The target was a DUF3052 family protein from an Acidimicrobiia bacterium, possibly a single domain of it. The binding site spanned a helix bearing aromatic and basic side chains and nearby strands rich in charged ones.

Target sequence: MVGYSPRPVPCQEPTRNRIGSRSGWRSIGRAYRAAWAPFDGYGDSMDLTRRLGIRPGGRFAFSDPPVRFRDDLGPLPESAVELSLGDDDLSCIVLFVKTRSDLSTALGPAVRVLAADGALWIAWPKQLSGYATDVSAEVVQAAGLKHGLLDTRRLSLNDGWTATRFIVRLDDREAWSKRSFDE

Starting minibinder, 67 residues: MSLRDLMLIVIRYLDPGEAIKVLDAIERGDYREAYRLVAEYKRNDPENARYYNKVLAAAQEFIERQQ

Predicted complex (target, then binder):
């Protein structure tokens, strides 16, 4: 998950020589902490909300979730709000797809509303789920990369579904935040 | 491998809550603590061992450079 800093030195005004001594790694750490500080504890919550990165105050959406998926999430973090792909600047999106056609249709719209520091999960049925699917990990990876995202890790959401997490490459995040859309 | 590369590997392969603690250790130069944390996460989540292993290998490089 190649990270991206929206500014060379987010903790300070744009500067010149002194910013150079504050290498890119320090700004990476600060930006990450700003986005994820409420999750700074590796707590007893191994629930899906923490694993998916649904953070306090977070704006998240699910596309076509299984009926019981929300039951499996557990309690939402403080002030987190479930929205839809009609909303923008989403920090966590989970796309549930059963076919390559579903994936092809759903992915573009989701990418357009993904926040620069957000996570996009593409979820598909496990082999033993009983669902017929032409989606695989390789198909999912290729689709995310084609849309300019970076694949990171996989997560078993439950007995029937697995998902791959995608993020915006760190070097792309400033441009991502300023994207102009023909909408 | 640069320190920036190590931090990007951490962000890529760890959950956000895990990554925050590991990045804090890295920022203060405590690569052994970063390694220890990730090893603990791996023990608690062996299904995802391949991702933790990538972070462990990267942290080990930095530990070895300190010697």
């Amino acid at each position: 998950m190649v990270g991206y800093s929206p500014r060379p030195v987010p903790c300070q005004e744009p500067t010149r020589n002194r910013i150079g001594s504050r290498s890119g790694w320090r700004s990476i750490g600060r930006a990450y902490r700003a986005a994820w500080a409420p999750f700074d504890g590796y707590g007893d919550s191994m629930d899906l909300t923490r694993r998916l990165g649904i953070r306090p105050g977070g704006r998240f959406a699910f596309s076509d979730p299984p009926v019981r998926f929300r039951d499996d999430l557990g309690p939402l973090p403080e002030s987190a709000v479930e929205l839809s792909l009609g909303d923008d600047d989403l920090s966590c999106i989970v796309l549930f797809v059963k076919t390559r056609s579903d994936l092809s249709t759903a992915l573009g719209p989701a990418v357009r509303v993904l926040a620069a520091d957000g996570a996009l999960w593409i979820a598909w049925p496990k082999q033993l789920s009983g669902y017929a699917t032409d989606v695989s990990a390789e198909v999912v990876q290729a689709a995310g990369l084609k849309h300019g995202l970076l694949d990171t890790r996989r997560l078993s959401l439950n007995d029937g579904w697995t998902a791959t997490r995608f993020i915006v490459r760190l070097d792309d995040r400033e441009a991502w935040s300023k994207r102009s859309f023909d909408e | 491998m640069s320190l920036r590369d190590l931090m990007l590997i951490v962000i890529r392969y760890l959950d956000p809550g895990e990554a925050i603690k590991v990045l804090d250790a890295i920022e203060r130069g405590d690569y052994r603590e970063a390694y220890r944390l990730v090893a603990e996460y791996k023990r608690n989540d062996p299904e995802n061992a391949r991702y933790y292993n990538k972070v462990l290998a990267a942290a080990q490089e930095f530990i070895e450079r300190q010697q």

All structures and outcomes here were predicted by computer, and none was measured. In the starting model, the binder's first two helices lay against target W25, I28, Y32 and W36, while its acidic residues paired with target R33, R51 and R153. Each candidate carried mutations in the binder and was compared with the baseline, the best design up to that point.

## Candidate 1

L14→Y, D15→L and Y52→R were disfavored by the calculation, and the binder could not be placed reliably. Binder D15 had formed salt bridges with target R51 and R153, which leucine cannot make. Losing them may have mattered more than replacing Y52, which only grazed the target.

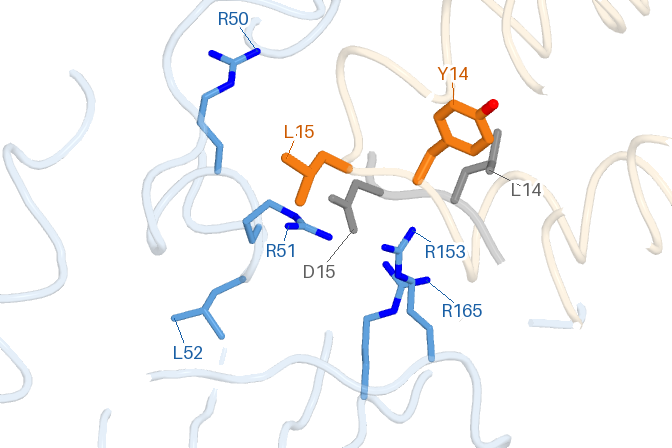
D15→L and L14→Y on the baseline pose near target R51, R153 and R165, with old side chains gray, new ones orange and target residues blue. Throughout, dashed lines are the polar contacts of just the one model drawn; the discussion ignores those that don't recur across predictions.

## Candidate 2

The calculation disfavored E27→I with N48→W, and gave no dependable pose. Binder E27 had rested on target W25 and paired with R33. Isoleucine could offer packing but no charge, while tryptophan added bulk at a marginal loop contact.

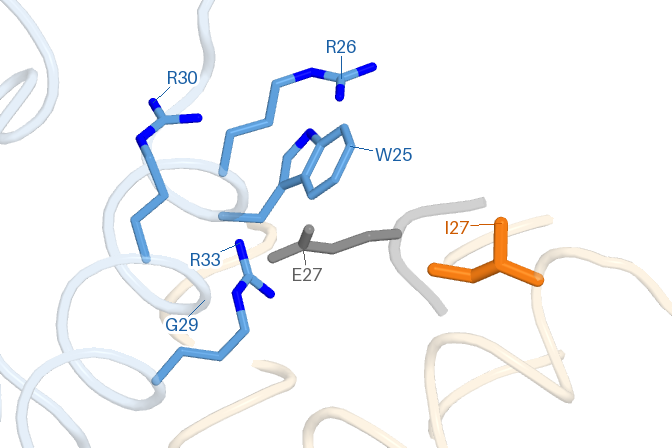
E27→I on the baseline pose near target W25 and R33.

## Candidate 3

L8→V and L14→M were strongly disfavored. Binder L8 had packed against target I28 and L170, and L14 had hydrogen-bonded through its backbone to target R165. Both mutations were conservative, and with the pose uncertain, the contacts offered no clear explanation.

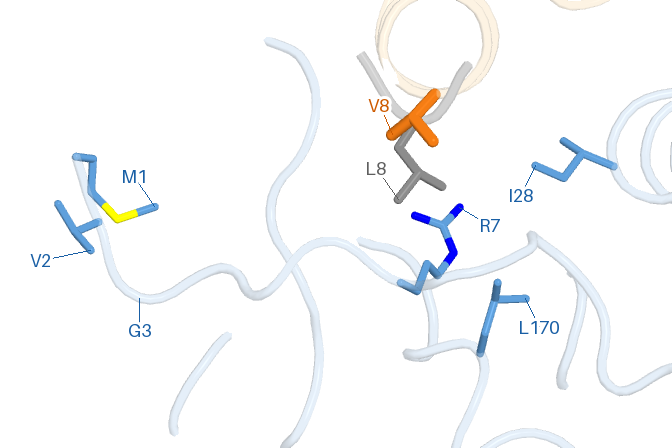
L8→V near target I28 and L170.

## Candidate 4

L8→R, D24→P and E47→K were also strongly disfavored, leaving the placement unresolved. Binder D24 had paired with target R33. Proline removed that charge and may have distorted the second helix, while arginine put a charge where L8 had met nonpolar side chains.

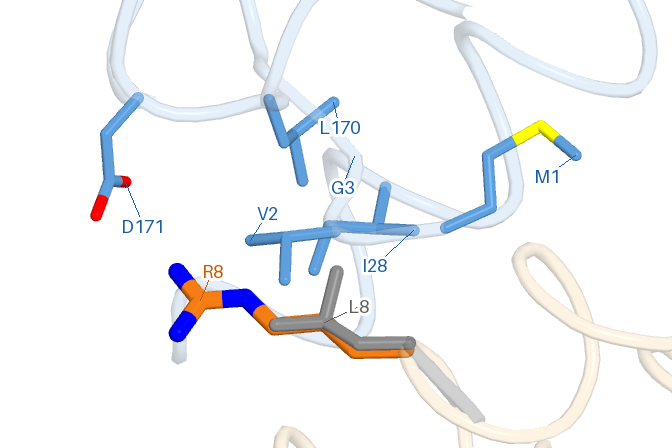
L8→R on the baseline pose near target I28 and L170.

## Candidate 5

For L14→Y with D24→W, the calculation came out heavily against the candidate and found no reliable arrangement. Tyrosine could in principle keep the backbone bond of binder L14, but tryptophan could not replace the salt bridge from D24 to target R33.

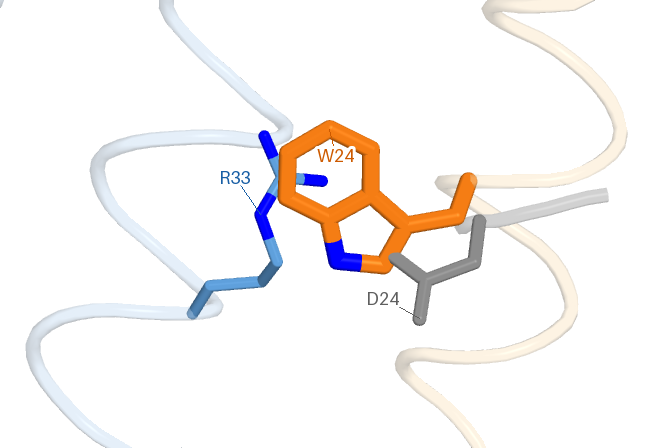
D24→W on the baseline pose near target R33.

## Candidate 6

D15→R, E27→F and E47→Q were strongly disfavored, again without a trustworthy pose. The binder gave up acids that had paired with target R51, R153 and R33, and the new arginine may have been repelled by those near position 15.

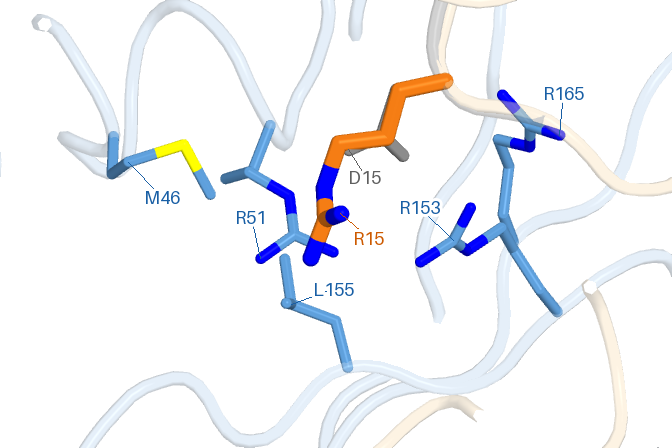
D15→R on the baseline pose near target R51, R153 and R165.

## Candidate 7

R12→K, E27→D and N44→S were neither favored nor disfavored. Binder K12 kept the packing on target T152 and the backbone bond to R165, but lost arginine's contacts with L150 and D151. Binder D27 still paired with target R33 but no longer reached W25, and position 44 stayed out of contact. The salt bridge from binder E18 to target R153 also disappeared, suggesting that these lost contacts were dispensable.

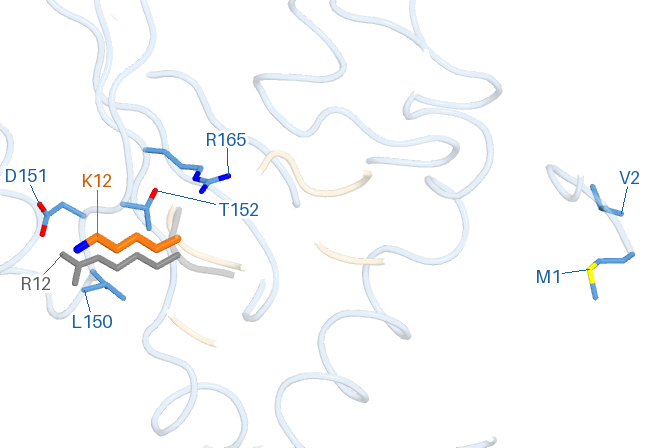
R12→K near target L150, D151, T152 and R165.

## Candidate 8

The calculation strongly disfavored G17→D, E27→D and D45→I, and could not settle on a pose. E27→D had just been tolerated, so suspicion fell on the others. Isoleucine removed the salt bridges from binder D45 to target R51 and R153, and aspartate placed a charge near target D40.

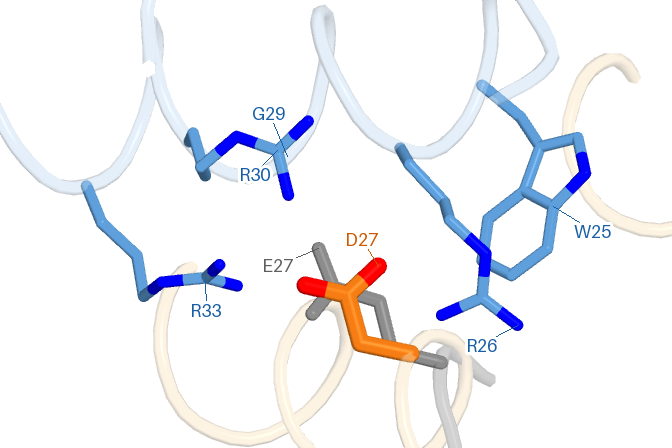
E27→D on the baseline pose near target W25 and R33.

## Candidate 9

L8→I, I11→N and Y13→K were heavily disfavored, with no credible placement. Binder I11 had packed on target Y32, a role for which polar asparagine is poorly suited. Lysine added positive charge where Y13 had made a backbone bond to target R153. Either could have contributed.

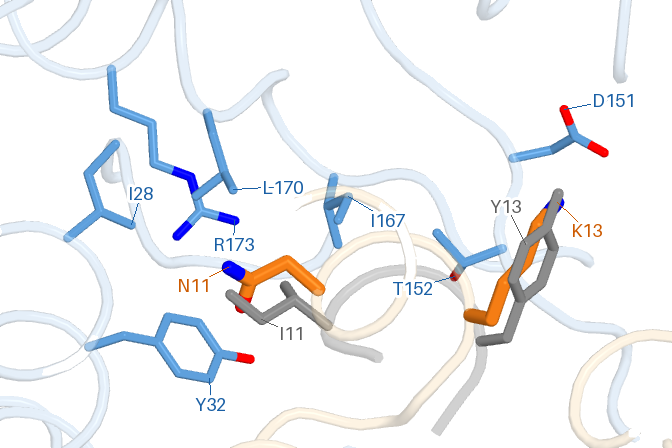
I11→N and Y13→K near target Y32, D151 and T152.

## Candidate 10

L8→S with E18→A was strongly favored by the calculation and became the baseline. Binder S8 made no steady contact where leucine had met target I28 and L170. Binder A18 packed on target Y42 instead of pairing with R153.

The pose shifted. Binder R4 gained packing on target W25, R12 on I167 and Y13 on T152. Meanwhile, R4 lost its salt bridge to target D171, and R12 lost its packing on L150 and its bond to the D151 backbone. Smaller side chains may have let the binder settle differently, but neither mutation was tested alone.

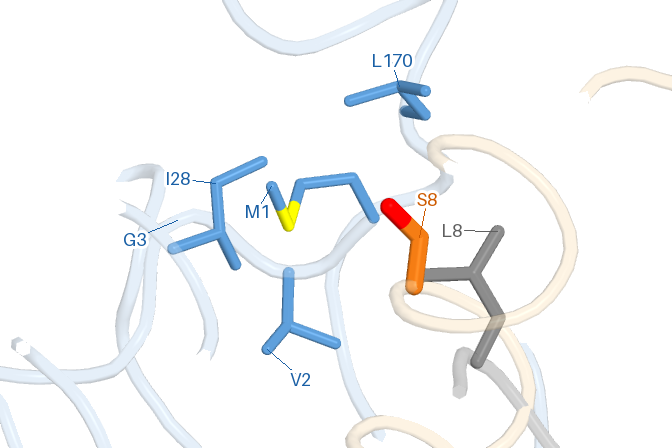
L8→S near target I28 and L170.

## Candidate 11

The calculation was indifferent to R4→M with L14→Y, and the baseline stood. Binder M4 kept target I28 but lost W25, and in a shifted pose the backbone bond at position 14 moved from target R153 to R165. Binder D15 gained a salt bridge to target R153, while I20 lost W36. Gains and losses apparently balanced.

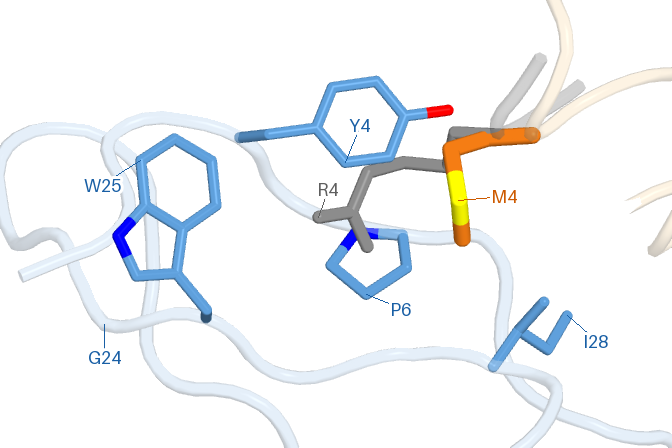
R4→M near target W25 and I28.

## Candidate 12

Y13→D, A19→M and N48→W were strongly disfavored, and the pose became uncertain. Binder Y13 had packed on target T152, A19 on Y32, and N48 had hydrogen-bonded to the backbone of target R154. Aspartate removed a ring, and the two larger residues may have crowded close contacts.

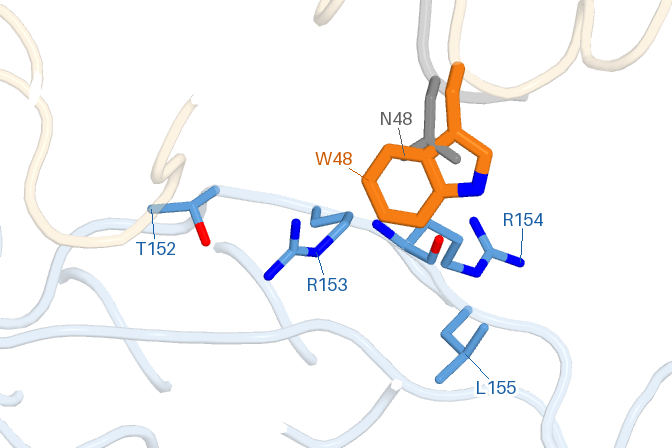
N48→W on the baseline pose near target R153 and R154.

## Candidate 13

D15→Y with Y52→W was disfavored by a wide margin. Binder position 15 traded packing on target Y42 for R51, and W52 made no lasting contact. Elsewhere, binder E47 lost its packing and salt bridge with target R154, and binder R50 its hydrogen bond to target Q141. The larger rings may have disturbed this polar edge.

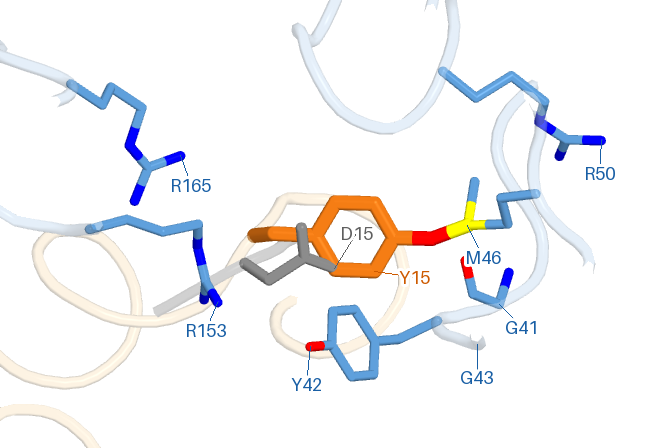
D15→Y near target Y42, M46 and R153.

## Candidate 14

The calculation favored R4→E, G17→D and R50→K, and all three were carried forward. Binder E4 packed on target W25 and I28 as arginine had. Binder K50 kept the salt bridge to target D151 but lost the bond to Q141. Where glycine had only brushed target Y42, binder D17 packed and formed a salt bridge with target R50. The pose shifted, bringing binder E27 against target W25.

The new ion pair was a plausible source of the gain, though it was not isolated. G17→D had also appeared in candidate 8, with different partners and a different baseline.

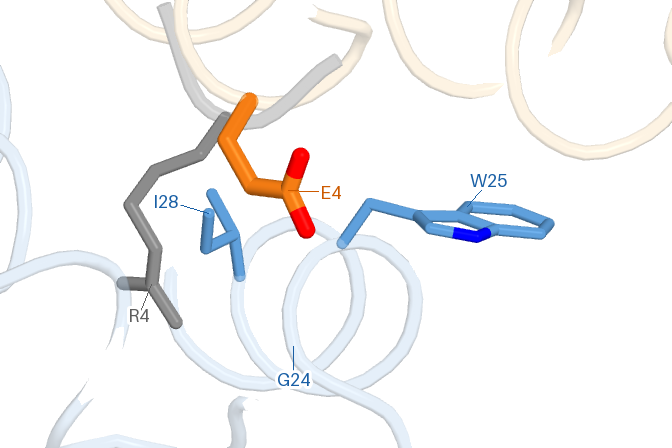
R4→E near target G24, W25 and I28.

## Candidate 15

D17→E with E27→Q drew no preference from the calculation and was not kept. Binder E17 packed on target M46 instead of pairing with R50. Binder Q27 left target W25 and held R33 by a hydrogen bond. Neither salt bridge therefore seemed essential, which weakened the case for D17 alone explaining the previous gain.

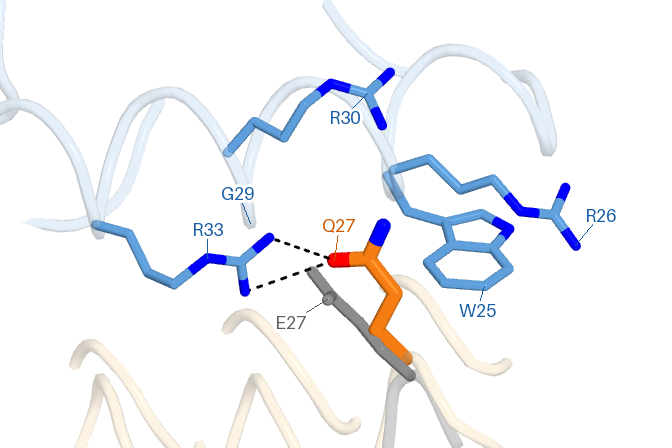
E27→Q near target W25 and R33.

## Candidate 16

E27→L and Y51→I were strongly disfavored, and no reliable complex emerged. Leucine could not hydrogen-bond to target R33 as glutamine had. Binder Y51 had bonded to target D151 and lain across D151, T152 and R153, using a hydroxyl and a ring that isoleucine lacks.

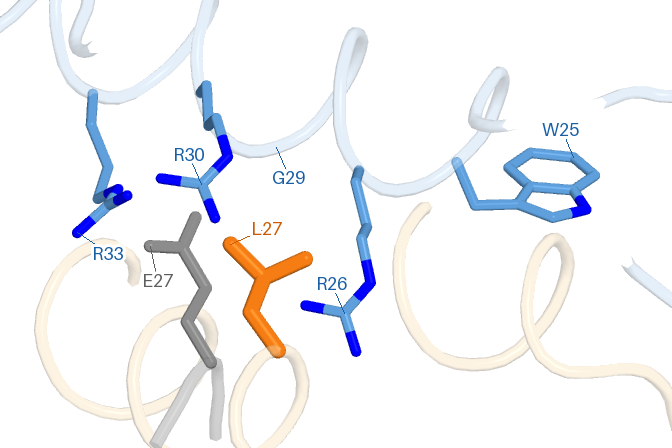
E27→L on the baseline pose near target W25 and R33.

## Candidate 17

The calculation disfavored I11→Y with P16→Y. Binder Y11 left target Y32 for E13 and P14, while Y16 left target W36 to pack on Y32 and bond to its backbone. In the shifted pose, binder L3, E4 and A19 lost their packing on target W25, I28 and Y32, respectively. The rings seemed too large for the original fit.

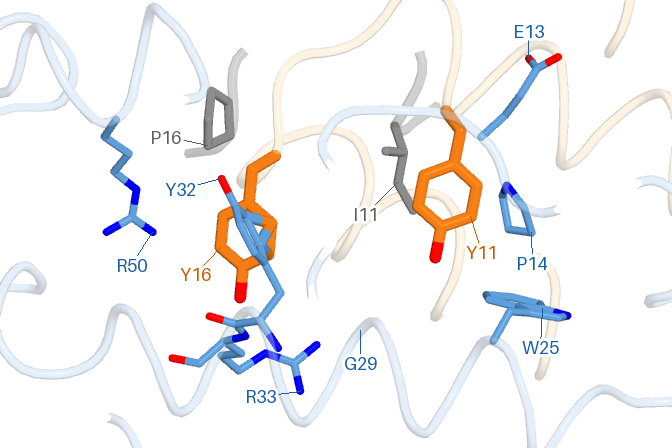
I11→Y and P16→Y near target E13, P14 and Y32.

## Candidate 18

Y13→S, L14→Q and I20→V were strongly disfavored. Binder S13 lost target T152, and V20 lost Y32, R33 and W36, suggesting that both were too short. Binder Q14 packed on target R51 in place of the backbone bond to R153. The pose shifted, separating binder D17 from target R50 and bringing binder R12 close to the like-charged target R55.

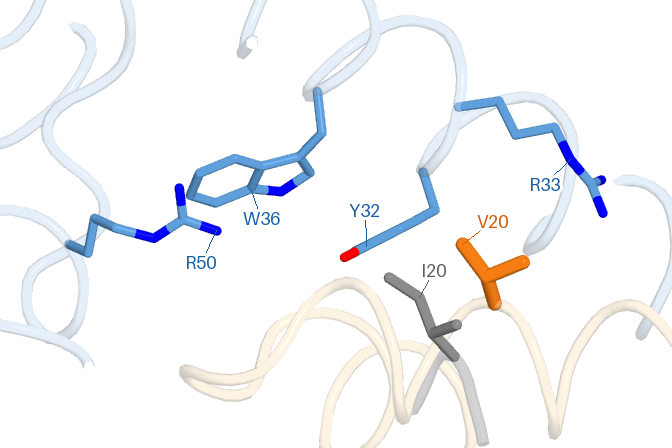
I20→V near target Y32, R33 and W36.

## The resulting design

Candidate 14 was the best overall, carrying R4→E, L8→S, G17→D, E18→A and R50→K. The calculation strongly favored it over the start and predicted its interface with confidence.

Final sequence: MSLEDLMSIVIRYLDPDAAIKVLDAIERGDYREAYRLVAEYKRNDPENAKYYNKVLAAAQEFIERQQ

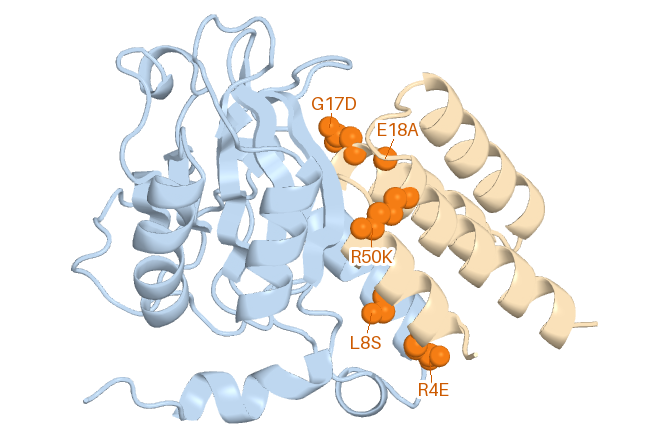
The final complex, with the target pale blue, the binder pale orange and the changed side chains as orange spheres.

The predictions favored nonpolar coverage of the target helix: binder L3 and M7 on W25, I11, A19 and L23 on Y32, P16 on W36, and I20 across Y32 and W36. Along the target strands, they favored tyrosines at binder positions 13 and 51, with N48 and E47 engaging target R154 and a basic residue at binder position 50 facing D151. Position 27 tolerated acidic or amide side chains toward target R33, and aspartate suited positions 15 and 17. Small residues at 8 and 18 were favored as a pair.

The changes to avoid, by these predictions, were nonpolar residues at binder position 27, loss of D15 or Y13, shortening of I20, and large rings at 11, 16 or 48. Because every candidate combined mutations, each of these preferences remained an inference.